# Fitting a nanobody to valyl-tRNA synthetase

The surface our nanobody covered was a patch of helix, strand and loop, with hydrophobic side chains lying among charged ones. It belonged to a sequence annotated as valyl-tRNA synthetase from Alphaproteobacteria, possibly a single domain of the protein.

The target sequence: MSDIMPMIPSDRQVIDGYGPGQFCISSQWRVGAVIVLPDRTLPWEATDVASLSVDDFGPVLSAEPKVEILLLGTGPTMRMIPKALRQSLRERGVVTELMDSRAVCRTYNVLLAEGRRVAAAMLPV

The starting nanobody: QLQLVESGGGLVQAGGSMRLSCAASRNIRLVIVGWHRQAPGKQRELVAKILLVLARYADSVKGRFTISRDNTKNTVYLQMNSLKVEDTAVYYCAALVLENWKTYWGQGTQVTVSS

Modelled complex:
């Protein structure tokens, strides 16, 4: 059978689930918006997609090794961000994929298991 | 439920090019789509897969094959260049749906590379 779903190393942060206003990351519930990196989870001060700027992504942009793809969870439904913001992140080496936050929870672990340098930044559902 | 229909196979001379298509019955943006192949007497092997913009390839095809997607057509493509006789196989499209972890397969399309 194909190796479409390789195992995630046990020392990585994984997204276990979500509930109203919170996410479960490596068996720990986190209230509010979060940034998830492979090695750590951080609270995220963002409150709404419409007010996001490059400054809101500092931990993603400063991560080592560098993040190649950011999964941006826009809350209960998919919402767009300005092209200028997407381009600014791309100029700093980060491809941004927008989706509702539940879809981020499903997709992040897959990319992490494939050895991709992925981050998640999620507003709550 | 997800149906996959492959097309584009056939006979091609070594060194030539061919593009396979995999049309899906629903949106596949958040679906892992891959191409597998099975040569006579051999086990089925992964050739390439794609999720979002991220692609991965078997070593035997790197630099010669490119997987891509068109989400407006719910279609994934495999562009095969510099084809070799050993690329001869039945090529299958497969999709892994992340919501339920189920894998769906197409019926396959024959690719024959002649010297």

Every structure and binding outcome here came from a predictive model, and none was measured. Residues were numbered sequentially along each chain, with no antibody scheme, and each step was built on the running best and compared with it.

## Step 1: A55->S and R56->T

We began in the binder's CDR2 loop. The backbone of A55 hydrogen-bonded to target R116, while R56 bonded to the backbone of target E114 and held its positive charge near R116.

The pair scored above the start and became the running best. S55 kept the backbone bond, and T56 only grazed R116. Relief of repulsion between two arginines was a plausible reason, though neither change was tried alone on the start.

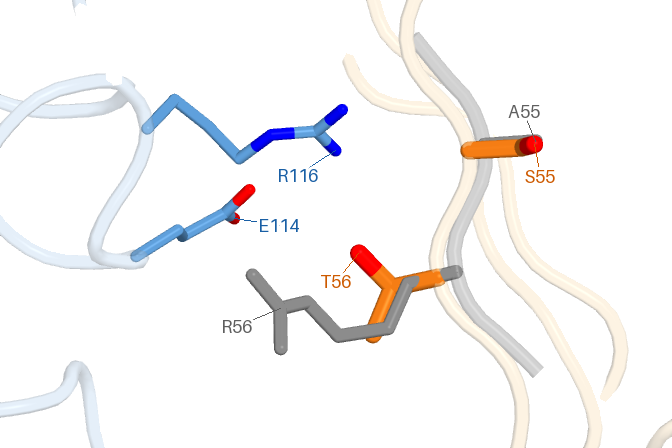
A55->S and R56->T beside target E114 and R116, with old side chains in gray, new ones in orange and target residues in blue. The close-ups each come from a single predicted structure, whose polar contacts are dashed; some don't hold up in repeat predictions, and the text doesn't count them.

## Step 2: L51->A

Binder L51, also in CDR2, rested against L111 on a target helix. With alanine there, predicted affinity fell sharply. The variant could not be placed with confidence, but trimming the leucine probably removed hydrophobic contact that the interface depended on.

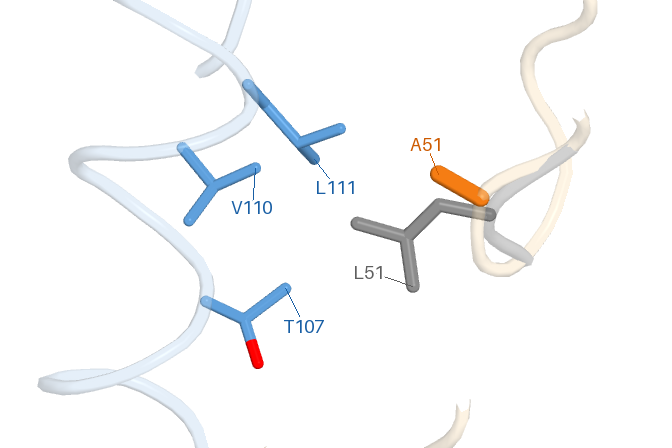
L51->A, laid onto the earlier design's pose, with target T107, V110 and L111.

## Step 3: L54->D

Further along the loop, L54 lay against target I69, L111 and R116. The aspartate variant ranked far lower and had no reliable pose. You might have expected an acid to pair with R116, but putting a charge against two hydrophobic side chains likely cost more than any pairing returned.

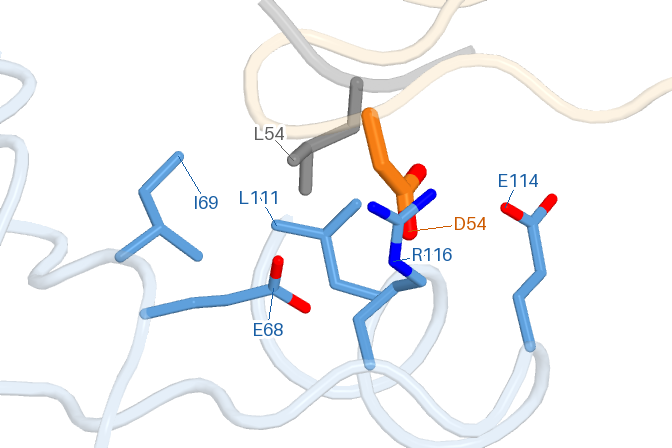
L54->D, superimposed on the earlier design's pose, with target E68, I69, L111, E114 and R116.

## Step 4: T56->H

Next, histidine replaced the binder threonine that brushed target R116. This design scored below the running best, so T56 stayed. H56 made no lasting contact with the target, suggesting that the ring suited this spot less well than a small hydroxyl side chain.

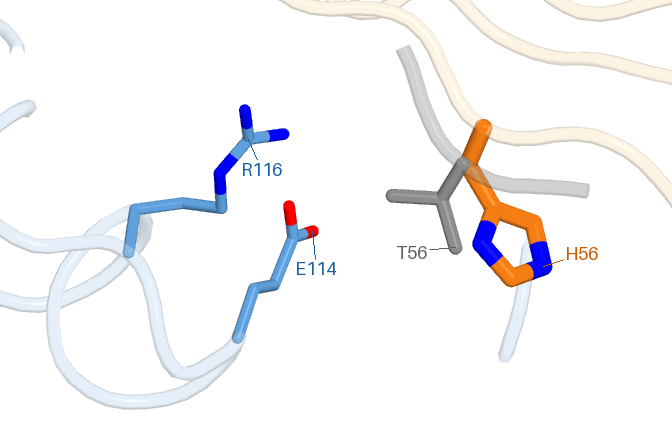
T56->H near target E114 and R116.

## Step 5: T103->L

Over in CDR3, binder T103 had no consistent partner in the running best. Leucine left the ranking about where it was and was not kept. It found no partner either. Binder L98 and E99 lost their contacts with target R106, including the E99 salt bridge, which hinted that these contributed little.

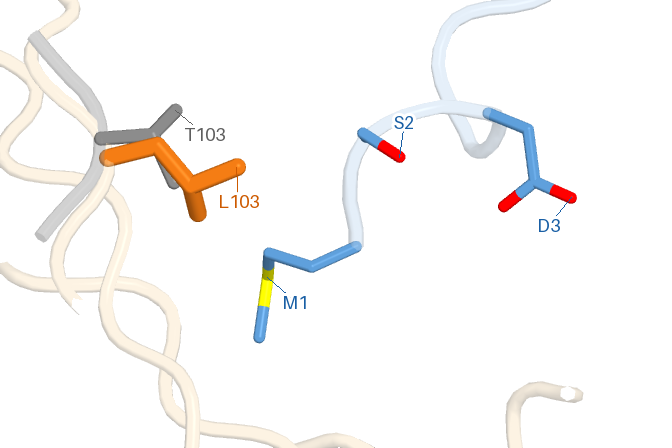
T103->L with target M1, S2 and D3.

## Step 6: R29->N

In CDR1, binder R29 formed a salt bridge with target E97 and a hydrogen bond to the backbone of target L98. Asparagine was expected to hurt badly. No dependable pose emerged; a short, neutral side chain presumably could neither match the acid's charge nor reach the strand's backbone.

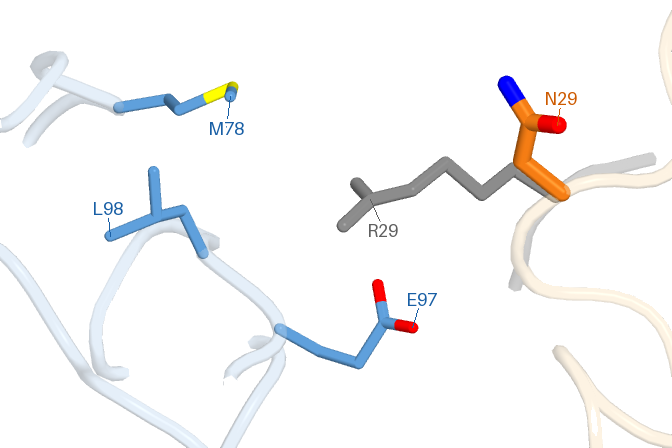
R29->N with target M78, E97 and L98.

## Step 7: L54->F

We returned to binder L54 and its target neighbors I69, L111 and R116, now with phenylalanine. Predicted affinity rose, and F54 joined the running best.

The ring kept all three partners and added target E68. Nearby, binder L51 picked up target V110, while binder L52 let go of target M99. The larger hydrophobic side chain probably filled this site more completely, with the loop adjusting around it.

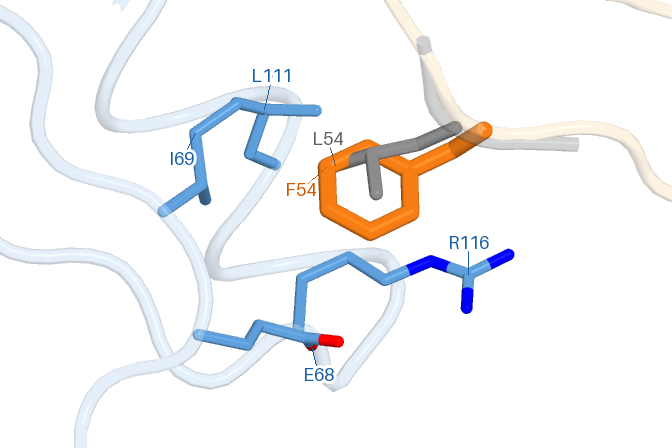
L54->F among target E68, I69, L111 and R116.

## Step 8: L30->Y

Binder L30, in CDR1, sat against M99 on a target strand. Tyrosine there scored far below the running best. The binding geometry was uncertain, but the ring and its hydroxyl may have needed more room than the site offered.

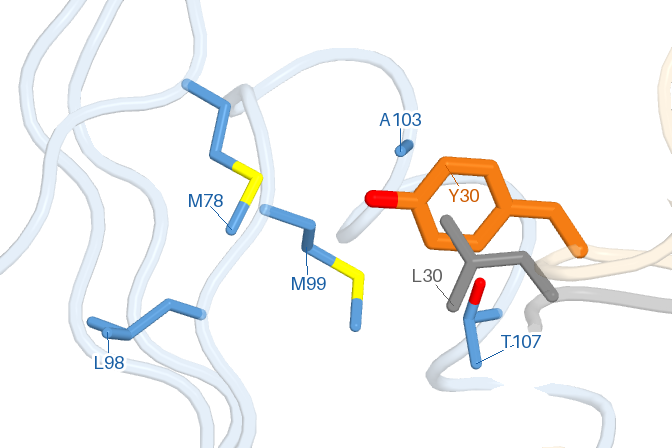
L30->Y with target M78, L98, M99, A103 and T107.

## Step 9: L30->F

Phenylalanine then took the place of the same leucine on target M99. The result was expected to be a much weaker binder.

F30 still touched M99 and even reached target A103, but binder F54 lost target E68, and binder E99 lost its salt bridge to target R106. The ring may have nudged the whole nanobody out of position. Since both aromatics fared poorly, bulk seemed a likelier cause than tyrosine's hydroxyl.

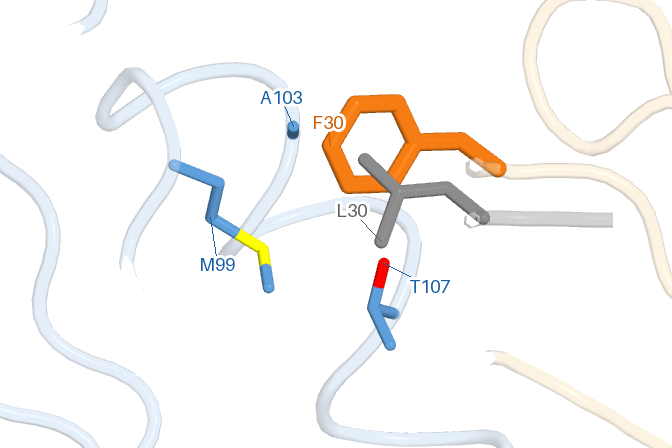
L30->F with target M99, A103 and T107.

## Step 10: L30->I and L51->D

Two binder leucines changed together: L30, which touched target M99, and L51, which now covered target V110 and L111. The variant ranked much lower, with no trustworthy pose. Given the alanine result at 51, a charge on that hydrophobic helix face was the natural suspect, but isoleucine's share could not be separated out.

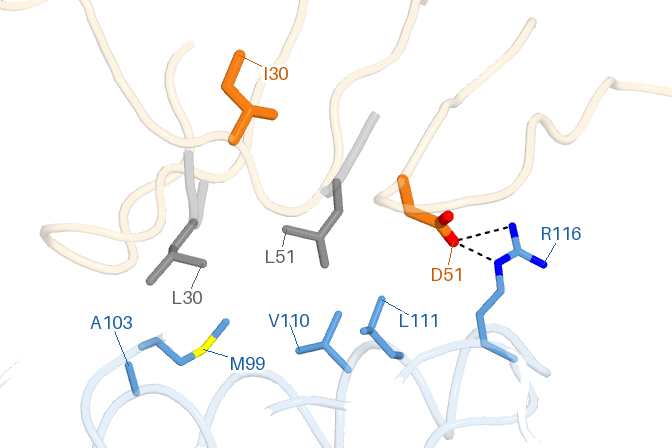
L30->I and L51->D with target M99, A103, V110, L111 and R116.

## Step 11: V53->R

Binder V53, in CDR2, made only glancing contact with target I69 and E97. With arginine, predicted affinity held roughly level, and we kept valine. R53 leaned on target V95. Tolerance of so different a side chain suggested a position at the rim of the interface.

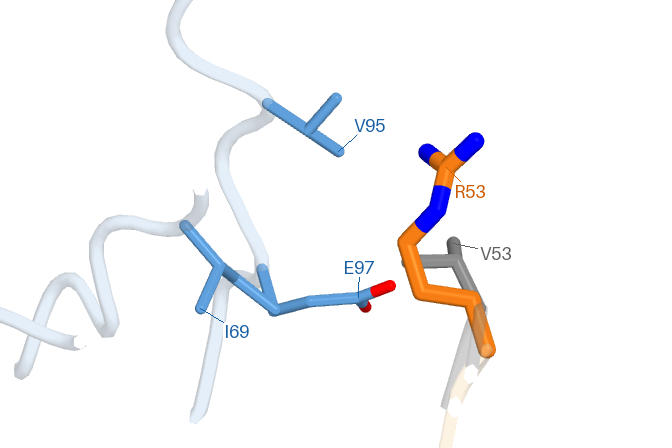
V53->R with target I69, V95 and E97.

## Step 12: F54->R

Arginine next replaced binder F54, whose ring met target E68, I69, L111 and R116. This scored far below the running best, and its placement was unresolved. Although E68 offered an opposite charge, arginine would likely have faced repulsion from R116 and covered the hydrophobic residues poorly.

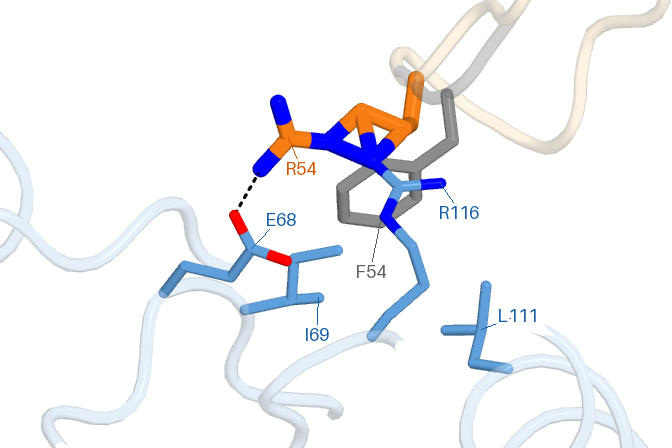
F54->R among target E68, I69, L111 and R116.

## Step 13: F54->L and T56->R

Here two binder positions reverted to their starting residues. F54 had been touching target E68, I69, L111 and R116, and T56 had been skimming R116. Together, the changes were expected to hurt greatly.

L54 no longer reached E68. R56 made both a backbone hydrogen bond and a salt bridge with target E114, yet again stood close to R116. Step 7 implied that losing the ring explained part of the drop, and charge repulsion may have added to it despite the new bonds.

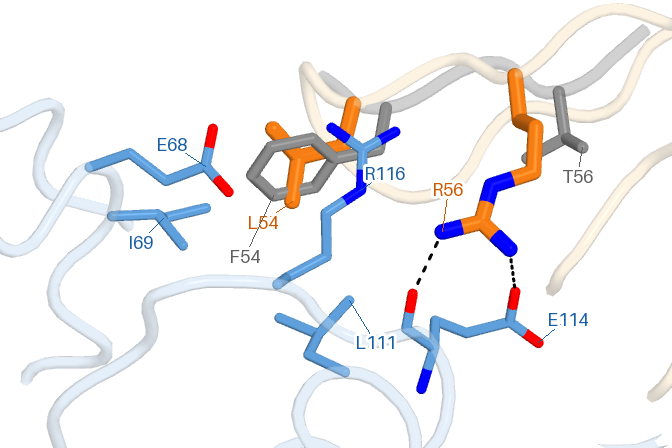
F54->L and T56->R with target E68, I69, L111, E114 and R116.

## Step 14: L52->D

Binder L52, in CDR2, lay along target E97. When it became aspartate, predicted affinity fell steeply. There was no convincing pose to inspect, but the change probably traded nonpolar contact for repulsion between two acids.

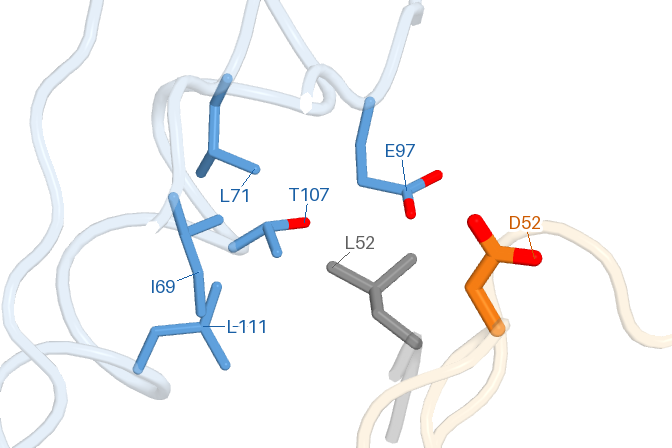
L52->D with target I69, L71, E97, T107 and L111.

## Step 15: I32->P

Back in CDR1, proline replaced binder I32, which only just reached target V110. The variant ranked higher and became the running best. P32 touched V110 just as lightly, so the contacts did not explain the gain. Proline restricts the backbone and may have steadied the loop, though that remained a guess.

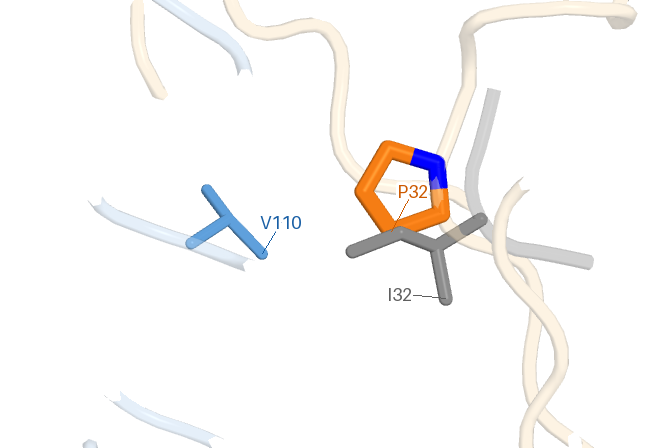
I32->P beside target V110.

## Step 16: L98->S and W101->L

In CDR3, binder L98 rested on target R106 and V110, and binder W101 on target M5 and V110. With both made smaller, the design was expected to be a far weaker binder. S98 kept only R106, and L101 had no stable hold on the target. Uncovering V110 and M5 likely mattered, although the loss could not be assigned to either change alone.

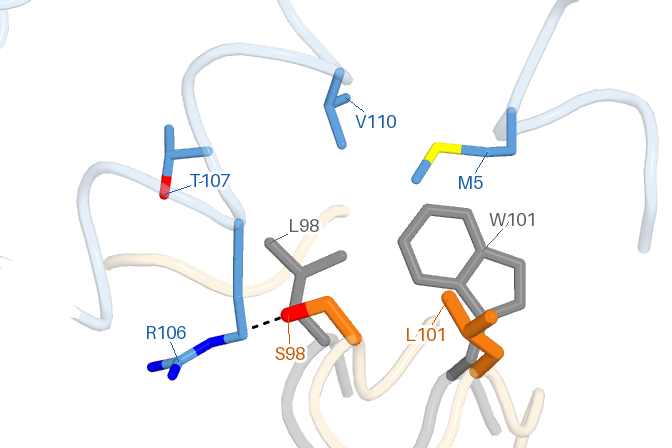
L98->S and W101->L with target M5, R106, T107 and V110.

## The design with I32->P, L54->F, A55->S and R56->T

The best design overall was the one from step 15, which ranked far higher than the start and had a confidently predicted interface. In that model, binder T56 also formed a hydrogen bond to target R116.

Its sequence: QLQLVESGGGLVQAGGSMRLSCAASRNIRLVPVGWHRQAPGKQRELVAKILLVFSTYADSVKGRFTISRDNTKNTVYLQMNSLKVEDTAVYYCAALVLENWKTYWGQGTQVTVSS

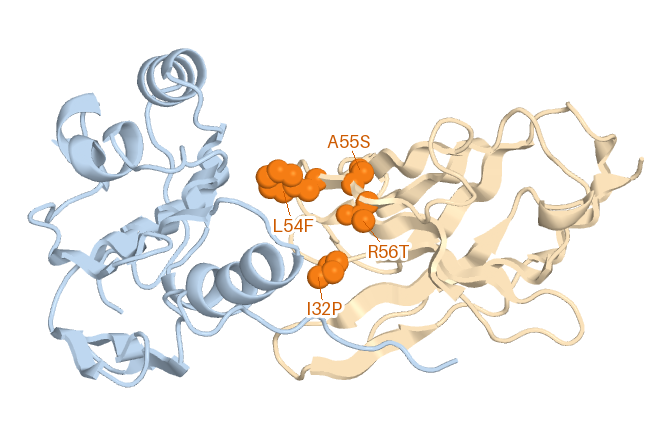
The whole final complex, with the target in pale blue, the binder in pale orange and the side chains that differ from the start as orange spheres.

So what did this target want from a binder? The predictions favored a hydrophobic CDR2, with leucine at 51 against target V110 and L111, leucine at 52 along target E97, and phenylalanine at 54 over target I69 and L111. In CDR1, they favored arginine at 29 to pair with E97, leucine at 30 on target M99, and proline at 32.

In CDR3, the large hydrophobic pair L98 and W101 was best left covering target V110. Beside target R116, the preferred designs carried small, neutral serine and threonine at 55 and 56. Binder K49 formed a salt bridge with target E114 but was never varied, while positions 53 and 103 each tolerated the one replacement tried.

The predictions argued against aspartate at 52, either charge at 54, aromatic rings at 30, and shortening the side chains at 29 or 51. They also disfavored histidine at 56 and, on the less direct evidence of paired changes, arginine at 56 and aspartate at 51.